# Edits to a nanobody designed against the toxin HicA

Target, bacterial toxin HicA: MTEKILGQMRREPTNVRFSALLKVCTQYFGEPRRSGTSHAVFKTPWPGDPRVNIQNDNGKAKAYQVRQVLQAIEKLTESQHAR

Starting nanobody (VHH), numbered sequentially along the chain: QVQLQESGGGLVQTGGSLRLSCKASGRVFDDYTMAWSRQAPGKQREFVASIGALTRSTYYSGSVKGRFTVSRDNAKETVYLQMNDLKPEDSAVYYCAARDFLKRSSNPGSFEYWGRGTQVTVSS

Predicted starting complex, target first:
């Protein structure tokens, strides 16, 4: 299920629902530090960027945040293959 | 499906340089983490270098760090390995590998697609 949402995030970052992005972020980064109906903030294991903050823009996620989440997911997994 | 073709291998003297290329064909090169691994006779395949799809972050094994540089040109669907200050222990078949960084794997660091390899031989 998440794989389908990730494909959409990659191909159509301007057309991702907030609820879908929230599900992806929760799966990769755990429960948000802060959340409400309009936003969610997640911890990352690194300082600084990319951050994982997402905002509800009339039911859709903001495209730049979708791209930031993709970068964060890649960063999260990169150290594992280098071992 | 992604098909990978390495080139640029050959015979080189100790201290010399080679540049390997790996041309990818198929779908969406931009989505793949690209990597180089190598295998010498009688040894297990070992990781050499990788470069991220979005982050473009590079990673190197300790044995090649400072001597090898991985890079990618997405327009040409090609990943490169610049190998400097080559040593006899770098002699191996070098394989290009690719994985979609978003696909979940039970074995983190595994690669989905592999090339046929190109031989690098470093003489004394």
């Amino acid at each position: 299920m998440t794989e389908k949402i990730l494909g959409q995030m990659r191909r159509e970052p301007t057309n991702v629902r907030f609820s879908a992005l929230l599900k992806v972020c929760t799966q990769y980064f755990g429960e948000p530090r802060r959340s409400g109906t309009s936003h969610a903030v997640f911890k990352t294991p690194w300082p600084g960027d990319p951050r994982v903050n997402i905002q509800n823009d009339n039911g859709k996620a903001k495209a730049y945040q979708v791209r930031q989440v993709l970068q964060a997911i890649e960063k999260l997994t990169e150290s594992q293959h280098a071992r | 499906q992604v098909q990978l073709q390495e080139s640029g291998g050959g015979l080189v003297q100790t201290g010399g340089s080679l540049r390997l290329s790996c041309k990818a064909s198929g779908r969406v090169f931009d989505d793949y983490t690209m990597a180089w691994s190598r295998q010498a006779p009688g040894k297990q395949r070992e990781f050499v270098a990788s470069i991220g799809a979005l982050t473009r972050s590079t990673y190197y094994s300790g044995s090649v760090k400072g001597r090898f540089t991985v890079s990618r040109d997405n327009a040409k669907e090609t990943v490169y390995l610049q190998m400097n200050d080559l040593k006899p222990e770098d002699s191996a078949v070098y394989y290009c590998a690719a994985r979609d960084f978003l696909k979940r794997s039970s074995n983190p660091g595994s690669f989905e697609y592999w090339g046929r390899g190109t031989q690098v031989t470093v003489s004394s």

All structures and binding outcomes described here are computed predictions rather than measurements.

## p.Ser50Pro/p.Tyr59Lys/p.Leu102Gly

In the starting design, which serves as the parent, binder Ser50 (CDR2) grazes target His81, and Tyr59 (CDR2) hydrogen-bonds to target Glu78 and rests against it and Ala82. Binder Leu102 (CDR3) lies on target Leu6, Arg10, Leu70 and Ile73.

The predicted interaction loses much of its strength against the parent. No reliable pose emerges, so the new contacts are unknown. Proline may distort the strand leading into CDR2, but the edits' effects cannot be separated.

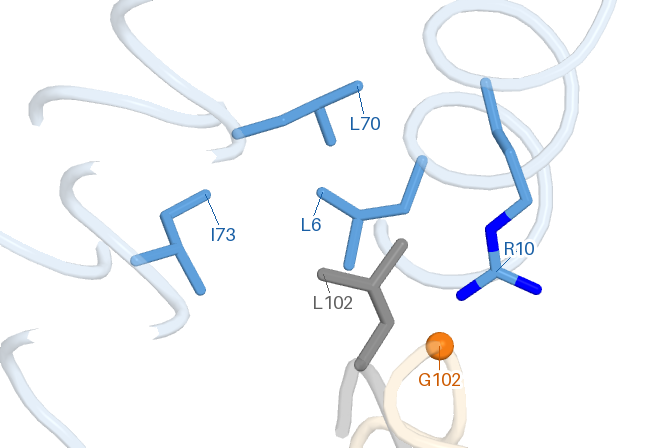
p.Leu102Gly is overlaid on the parent's pose, with the old side chain gray, the new residue orange, and target Leu6, Arg10, Leu70 and Ile73 blue. In every panel, a dashed line is a polar contact in that particular model; some don't hold up in repeat predictions, and the text doesn't count them.

## p.Asp30Gly/p.Asn107Pro

Glycine replaces binder Asp30 (CDR1) and proline replaces Asn107 (CDR3). Neither original residue touches the target consistently.

Under this variant, interaction is predicted to be strongly favoured, and it becomes the parent. The new residues also lack steady contacts. Elsewhere, binder Thr33 meets target Glu78 and takes over a hydrogen bond to it from binder Thr55, while binder Phe47 reaches target Arg83. The benefit is probably indirect, since glycine and proline alter the shapes a loop can adopt.

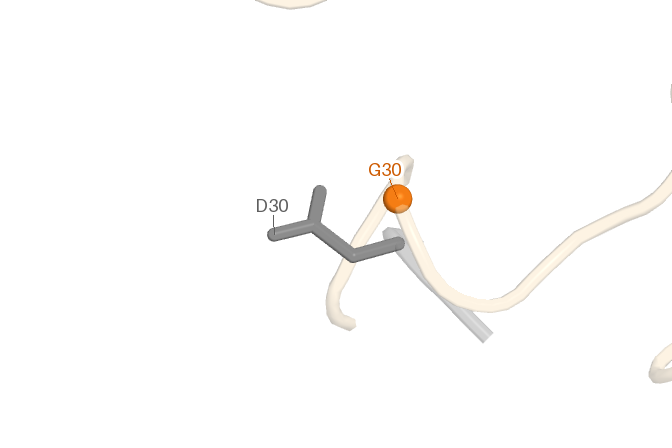
p.Asp30Gly is shown, with no target residue near enough to draw.

## p.Ala53Ser/p.Leu102Phe

Both edits enlarge a side chain. Binder Ala53 (CDR2) makes a backbone hydrogen bond to target Glu74, and binder Leu102 lies on target Leu6, Arg10 and Leu70.

The model expects binding to fall sharply. Ser53 adds a hydrogen bond to Glu74, and Phe102 keeps leucine's partners. Binder Arg104 gains target Glu3, but binder Leu54 and Phe101 lose target Gln71 and Glu78, respectively. Extra bulk may displace neighbours, although the contacts do not explain so large a drop.

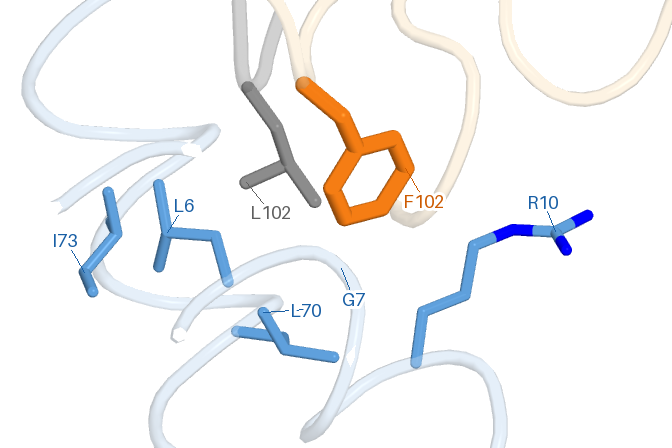
p.Leu102Phe is shown with target Leu6, Gly7, Arg10, Leu70 and Ile73.

## p.Asp31Gly/p.Leu54Gln

Binder Asp31 (CDR1) forms a salt bridge with target Arg10. Binder Leu54 (CDR2) sits against target Leu70, Gln71 and Glu74, and its backbone hydrogen-bonds to Glu74.

The modelled interaction is far weaker than the parent's, with no dependable pose. Glycine removes a complementary charge and glutamine puts a polar group beside Leu70; either could be responsible.

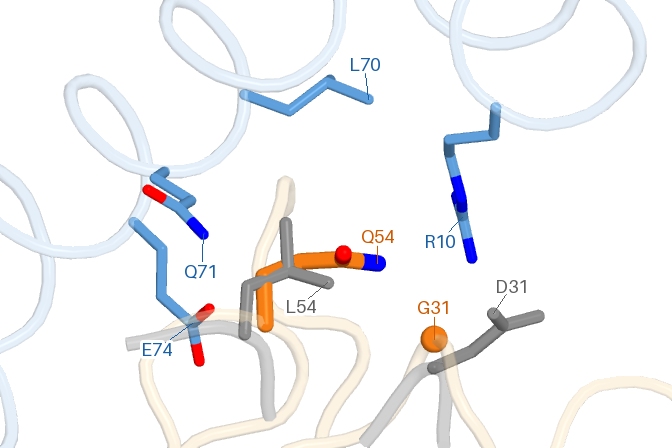
p.Asp31Gly/p.Leu54Gln is shown with target Arg10, Leu70, Gln71 and Glu74.

## p.Leu54Ile/p.Asp100His/p.Leu102Gly

Binder Leu54 covers target Leu70, Gln71 and Glu74. In CDR3, Asp100 forms a salt bridge with target Arg10, and Leu102 touches target Leu6, Arg10 and Leu70.

Interaction is predicted to be strongly favoured, and this variant becomes the parent. The pose shifts. Ile54 keeps leucine's contacts and adds Arg10. His100 lies against target Glu3 and Leu6 and hydrogen-bonds to the Glu3 backbone, while the Gly102 backbone bonds to target Tyr28. Binder Phe101 gains Leu6 and Leu70, and binder Asp31 gains a salt bridge with target Arg11. Removing the Leu102 side chain plausibly frees the hydrophobic patch for Phe101. However, p.Leu102Gly also appears in the unfavourable first variant, so it does not guarantee a gain.

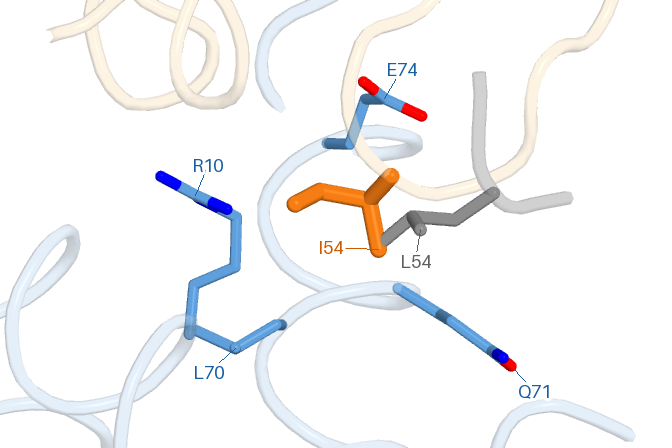
p.Leu54Ile is shown with target Arg10, Leu70, Gln71 and Glu74.

## p.Tyr32Glu/p.Gly102Arg/p.Lys103Leu

Binder Tyr32 (CDR1) and Lys103 (CDR3) brush target Glu3, and Lys103 also grazes target Thr77. Binder Gly102 bonds to target Tyr28 through its backbone.

The model expects binding to fall steeply and cannot place the nanobody reliably. Arginine may not fit where glycine sits, and the other edits make the binder more negative near the acidic Glu3.

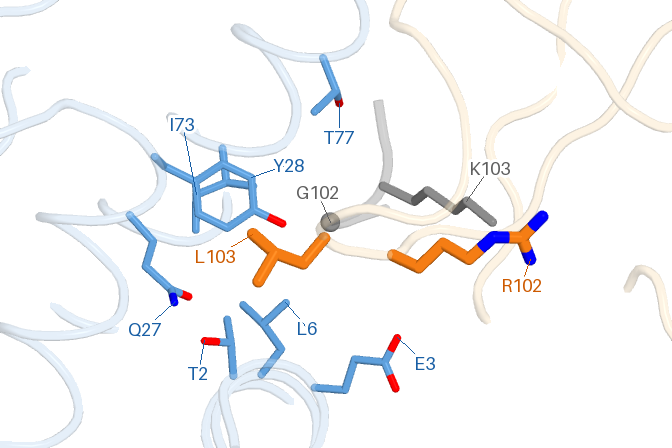
p.Gly102Arg/p.Lys103Leu is shown with target residues including Glu3, Leu6, Tyr28 and Thr77.

## p.Ser105Ala/p.Phe111Tyr

In CDR3, Ser105 lightly touches target Thr77, Ser79 and Gln80, whereas Phe111 has no steady partner.

The predicted interaction keeps about the strength of the parent, which is retained. Ala105 skims target Thr77, Gln80 and His81, and Tyr111 remains unengaged. These conservative edits are probably too peripheral to matter.

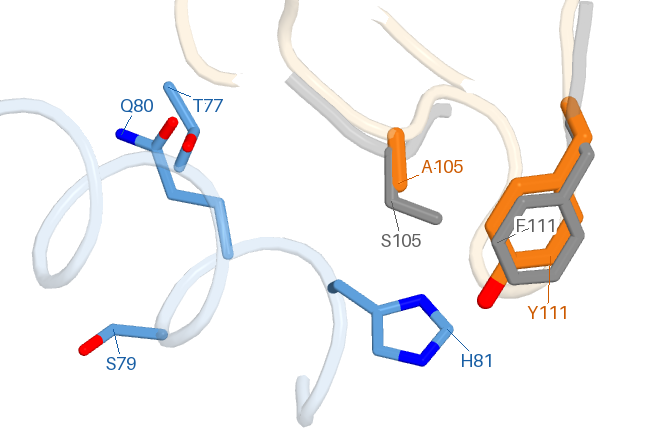
p.Ser105Ala/p.Phe111Tyr is shown with target Thr77, Ser79, Gln80 and His81.

## p.Arg99Met/p.Phe101Leu/p.Gly102Pro

In CDR3, Arg99 forms a salt bridge with target Glu78, and Phe101 covers target Leu6, Leu70, Ile73 and Glu74. The backbones of binder Phe101 and Gly102 bond to target Thr77 and Tyr28, respectively.

Under this variant, interaction is predicted to be strongly disfavoured, and no trustworthy pose results. The lost charge, the lost aromatic ring and proline's restricted backbone could each contribute.

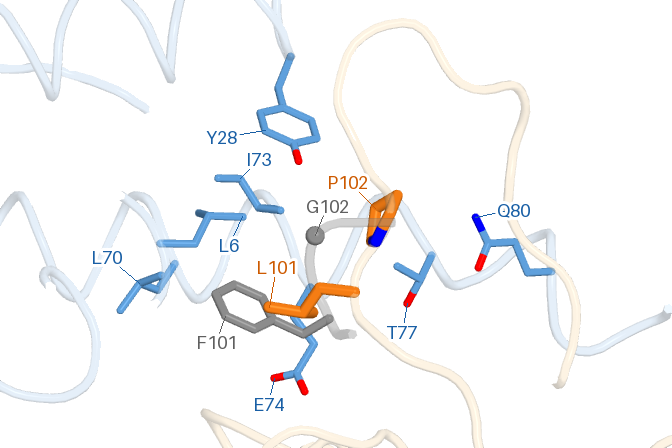
p.Phe101Leu/p.Gly102Pro is shown with target residues including Leu6, Tyr28, Leu70 and Ile73.

## p.Ile54Thr/p.Pro108Ser

Binder Ile54 contacts target Arg10, Leu70, Gln71 and Glu74. Binder Pro108 (CDR3) only skims target Ser79, Gln80 and Arg83.

The model expects binding to fall sharply. Thr54 keeps the backbone bond to Glu74 and adds a side-chain one, but retains packing only with Arg10. Ser108 has no steady contact, and binder Phe101 loses target Ile73. The extra hydrogen bond seems a poor exchange for nonpolar packing, though losing proline may also loosen CDR3.

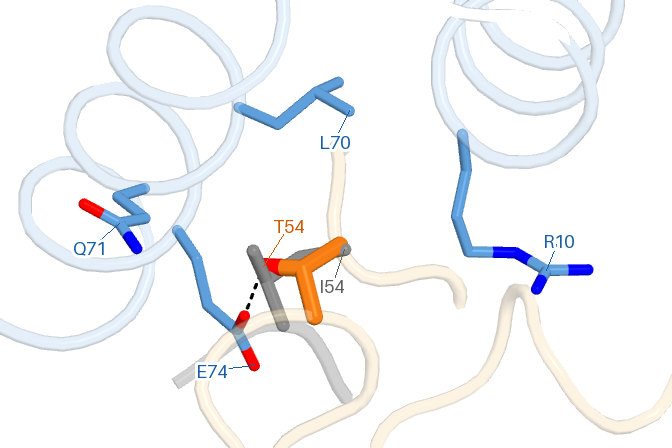
p.Ile54Thr is shown with target Arg10, Leu70, Gln71 and Glu74.

## p.Phe101Ile/p.Arg104Trp/p.Phe111Thr

In CDR3, Phe101 spans target Leu6, Leu70, Ile73 and Glu74, Arg104 leans on target Leu76, and Phe111 is unengaged.

The modelled interaction loses much of the parent's strength. Ile101 reaches only Leu6, and binder His100 loses its bond to target Glu3, although Trp104 spreads over target Tyr28, Leu76 and Thr77. Isoleucine probably cannot fill the ring's place, and the added tryptophan contacts do not appear to compensate.

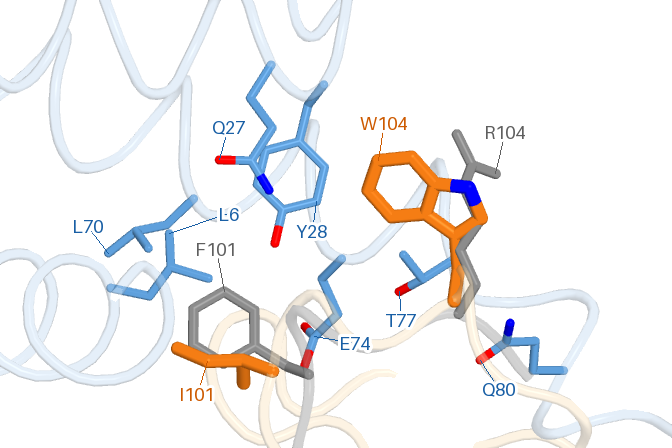
p.Phe101Ile/p.Arg104Trp is shown with target residues including Leu6, Tyr28, Leu70 and Thr77.

## p.Gly30Phe/p.Arg56Met/p.Arg99Met

The backbone of binder Gly30 bonds to target Arg10. Binder Arg56 (CDR2) grazes target Glu74, and binder Arg99 pairs with target Glu78.

Interaction is predicted to be disfavoured. Phe30 keeps the backbone bond and lies against Arg10, while Met56 still only grazes Glu74. Met99 trades the salt bridge for contact with target His81. Target Glu3 loses its bond to binder His100 but gains a salt bridge with binder Lys103. Removing both arginines near an acidic surface may outweigh the gains.

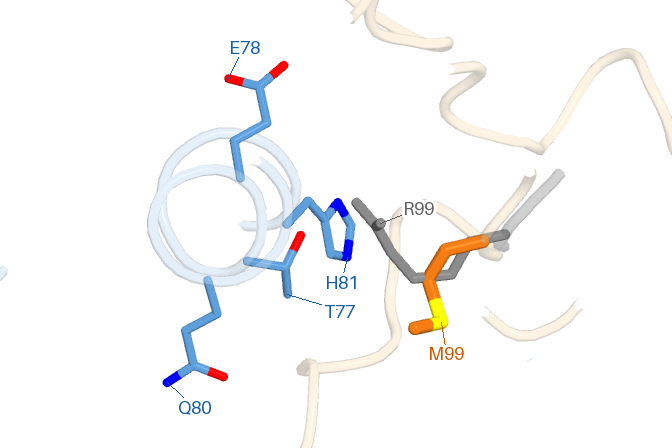
p.Arg99Met is shown with target Thr77, Glu78, Gln80 and His81.

## p.Ser50Gly/p.Gly52Asp

In CDR2, Ser50 makes slight contact with target Glu78, as Gly52 does with target Glu74.

The model expects binding to fall steeply and finds no convincing pose. Asp52 would bring bulk and negative charge close to Glu74, a likely conflict, though an effect of Gly50 cannot be excluded.

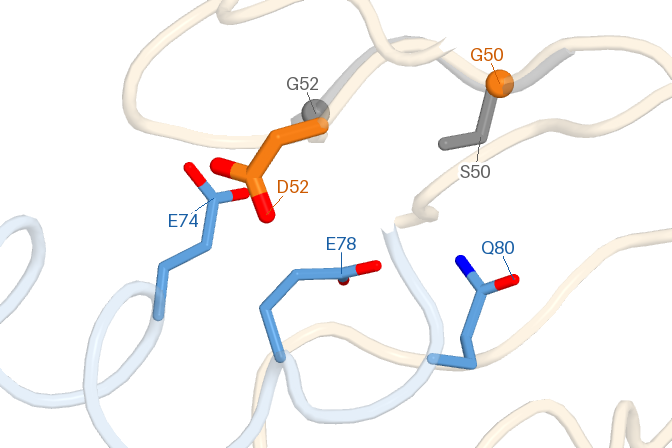
p.Ser50Gly/p.Gly52Asp is overlaid on the parent's pose beside target Glu74, Glu78 and Gln80.

## p.Asp31Gln/p.Ile54Leu/p.Phe101Leu

Binder Asp31 forms salt bridges with target Arg10 and Arg11. Binder Ile54 and Phe101 share the surface around target Leu70 and Glu74.

The predicted interaction is far weaker than the parent's, and the pose is unresolved. Glutamine cannot form the salt bridges, and the leucines, though hydrophobic, may match this surface less well.

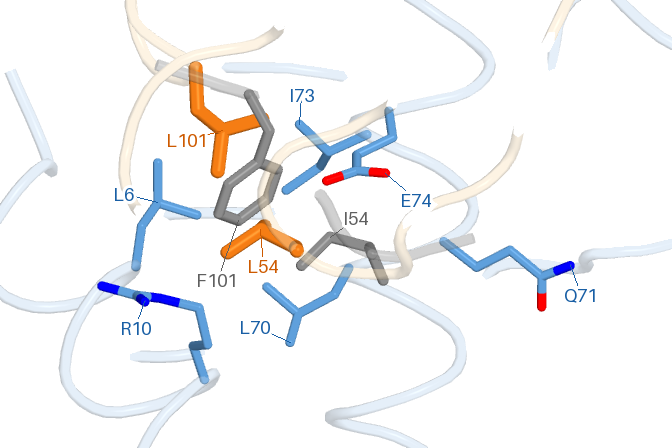
p.Ile54Leu/p.Phe101Leu is shown with target Leu6, Arg10, Leu70, Gln71, Ile73 and Glu74.

## p.Thr33Ala/p.Phe101Trp

Binder Thr33 (CDR1) brushes target Glu74 and Glu78, while binder Phe101 covers target Leu6, Leu70, Ile73 and Glu74.

Under this variant, interaction is expected to be disfavoured. Trp101 keeps those partners and adds target Arg10, and binder Thr55 gains a hydrogen bond to Glu78. However, the salt bridges from binder Asp31 to target Arg11 and from binder Arg99 to Glu78 disappear. The larger ring may nudge its surroundings, but Ala33 could also contribute.

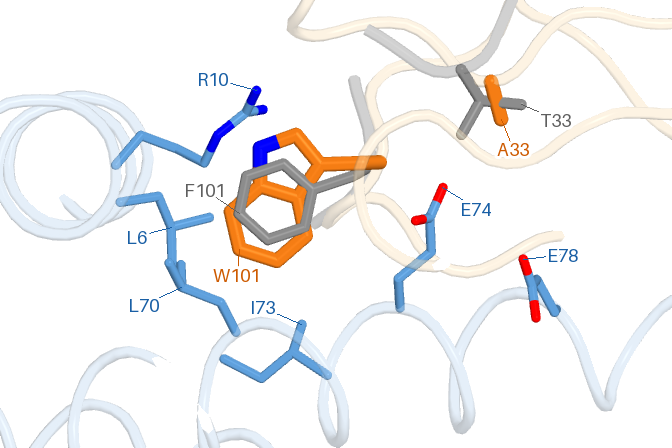
p.Thr33Ala/p.Phe101Trp is shown with target Leu6, Arg10, Leu70, Ile73, Glu74 and Glu78.

## p.Thr33Tyr/p.Phe101Thr/p.Arg104Asn

Binder Thr33 borders target Glu74 and Glu78. In CDR3, Phe101 occupies the patch around target Leu6, Leu70 and Ile73, and Arg104 rests on target Leu76.

The model expects binding to fall sharply, with no reliable placement. Threonine is probably too small and polar to cover the patch, and Tyr33 may crowd the interface.

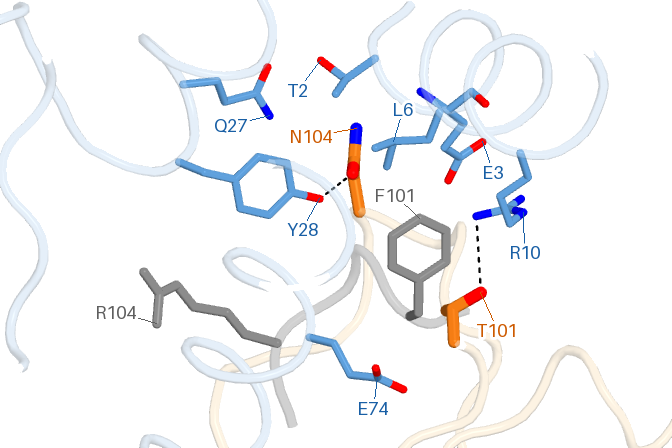
p.Phe101Thr/p.Arg104Asn is shown with target residues including Glu3, Leu6, Arg10, Tyr28 and Glu74.

## p.Ser50Tyr/p.Ile54Leu/p.Arg56His

In CDR2, Ser50 and Arg56 graze target Glu78 and Glu74, respectively, while Ile54 contacts target Arg10, Leu70, Gln71 and Glu74.

The modelled interaction loses strength against the parent. Tyr50 settles against target Glu78 and His81, Leu54 loses Gln71, and His56 has no steady contact. Binder Arg99 loses its salt bridge with Glu78. Tyrosine may intrude on that pairing, while poorer packing at position 54 and reduced positive charge could also matter.

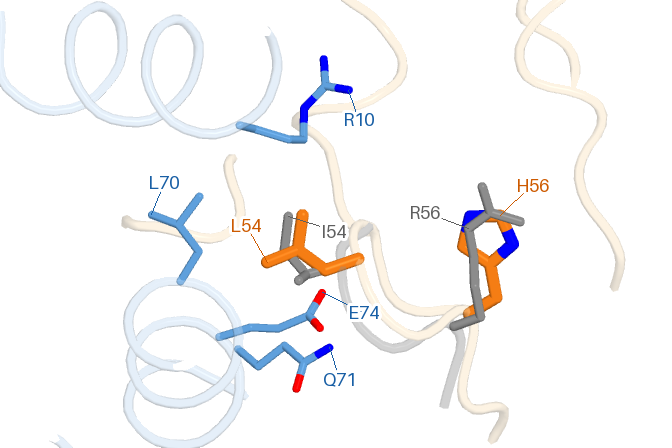
p.Ile54Leu/p.Arg56His is shown with target Arg10, Leu70, Gln71 and Glu74.

## p.Thr55Met/p.Arg99Lys

Binder Thr55 (CDR2) touches target Gln71 and hydrogen-bonds to target Glu74 through both backbone and side chain. Binder Arg99 pairs with target Glu78.

Interaction is predicted to be essentially unaffected, and the parent is retained. Met55 keeps the backbone bond and lies along target Gln71, Glu74 and Lys75. Lys99 loses the salt bridge and merely grazes target Thr77. Either the new packing offsets the lost polar contacts, or those contacts contribute little.

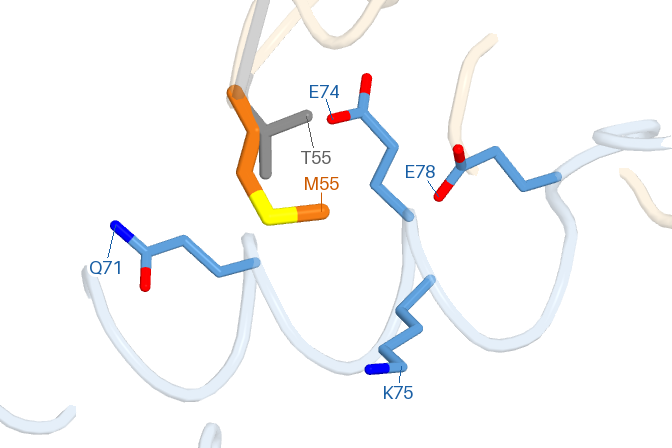
p.Thr55Met is shown with target Gln71, Glu74, Lys75 and Glu78.

## The design carrying p.Asp30Gly/p.Leu54Ile/p.Asp100His/p.Leu102Gly/p.Asn107Pro

The best design overall combines the edits of the second and fifth variants. Its interface is modelled with confidence, and its predicted binding is far better than that of the starting nanobody.

Final sequence: QVQLQESGGGLVQTGGSLRLSCKASGRVFGDYTMAWSRQAPGKQREFVASIGAITRSTYYSGSVKGRFTVSRDNAKETVYLQMNDLKPEDSAVYYCAARHFGKRSSPPGSFEYWGRGTQVTVSS

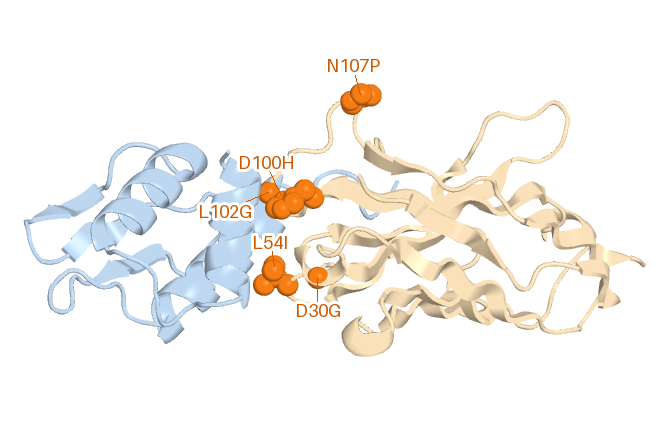
The final complex shows the target in pale blue, the binder in pale orange, and side chains that differ from the start as orange spheres.

## What the predictions favour against HicA

The predictions favour covering the helical patch of target Leu6, Leu70 and Ile73 with phenylalanine at binder position 101, flanked by a nonpolar residue, preferably isoleucine, at 54. Every variant replacing Phe101 or Ile54 fares worse, though always alongside other edits. In this pose, binder His100 engages target Glu3 and Leu6, and glycine at 102 appears to leave room for the ring while bonding to target Tyr28.

Around this core, the favoured chemistry is complementary. Acidic binder Asp31 faces target Arg10 and Arg11, and the backbone of binder residues 53 to 55 holds target Glu74. A basic residue at binder position 99 seems helpful, although its salt bridge with target Glu78 can be lost without evident cost in the Met55/Lys99 combination. Binder positions 105 and 111 tolerate conservative edits, and loop residues without direct contacts are worth exploring.

The predictions argue against polar side chains at binder position 54, smaller or bulkier replacements at 101, large or rigid residues at 102, loss of the charge at 31, and added negative charge near target Glu3 or Glu74. Extra peripheral contacts do not appear to make up for a disturbed core.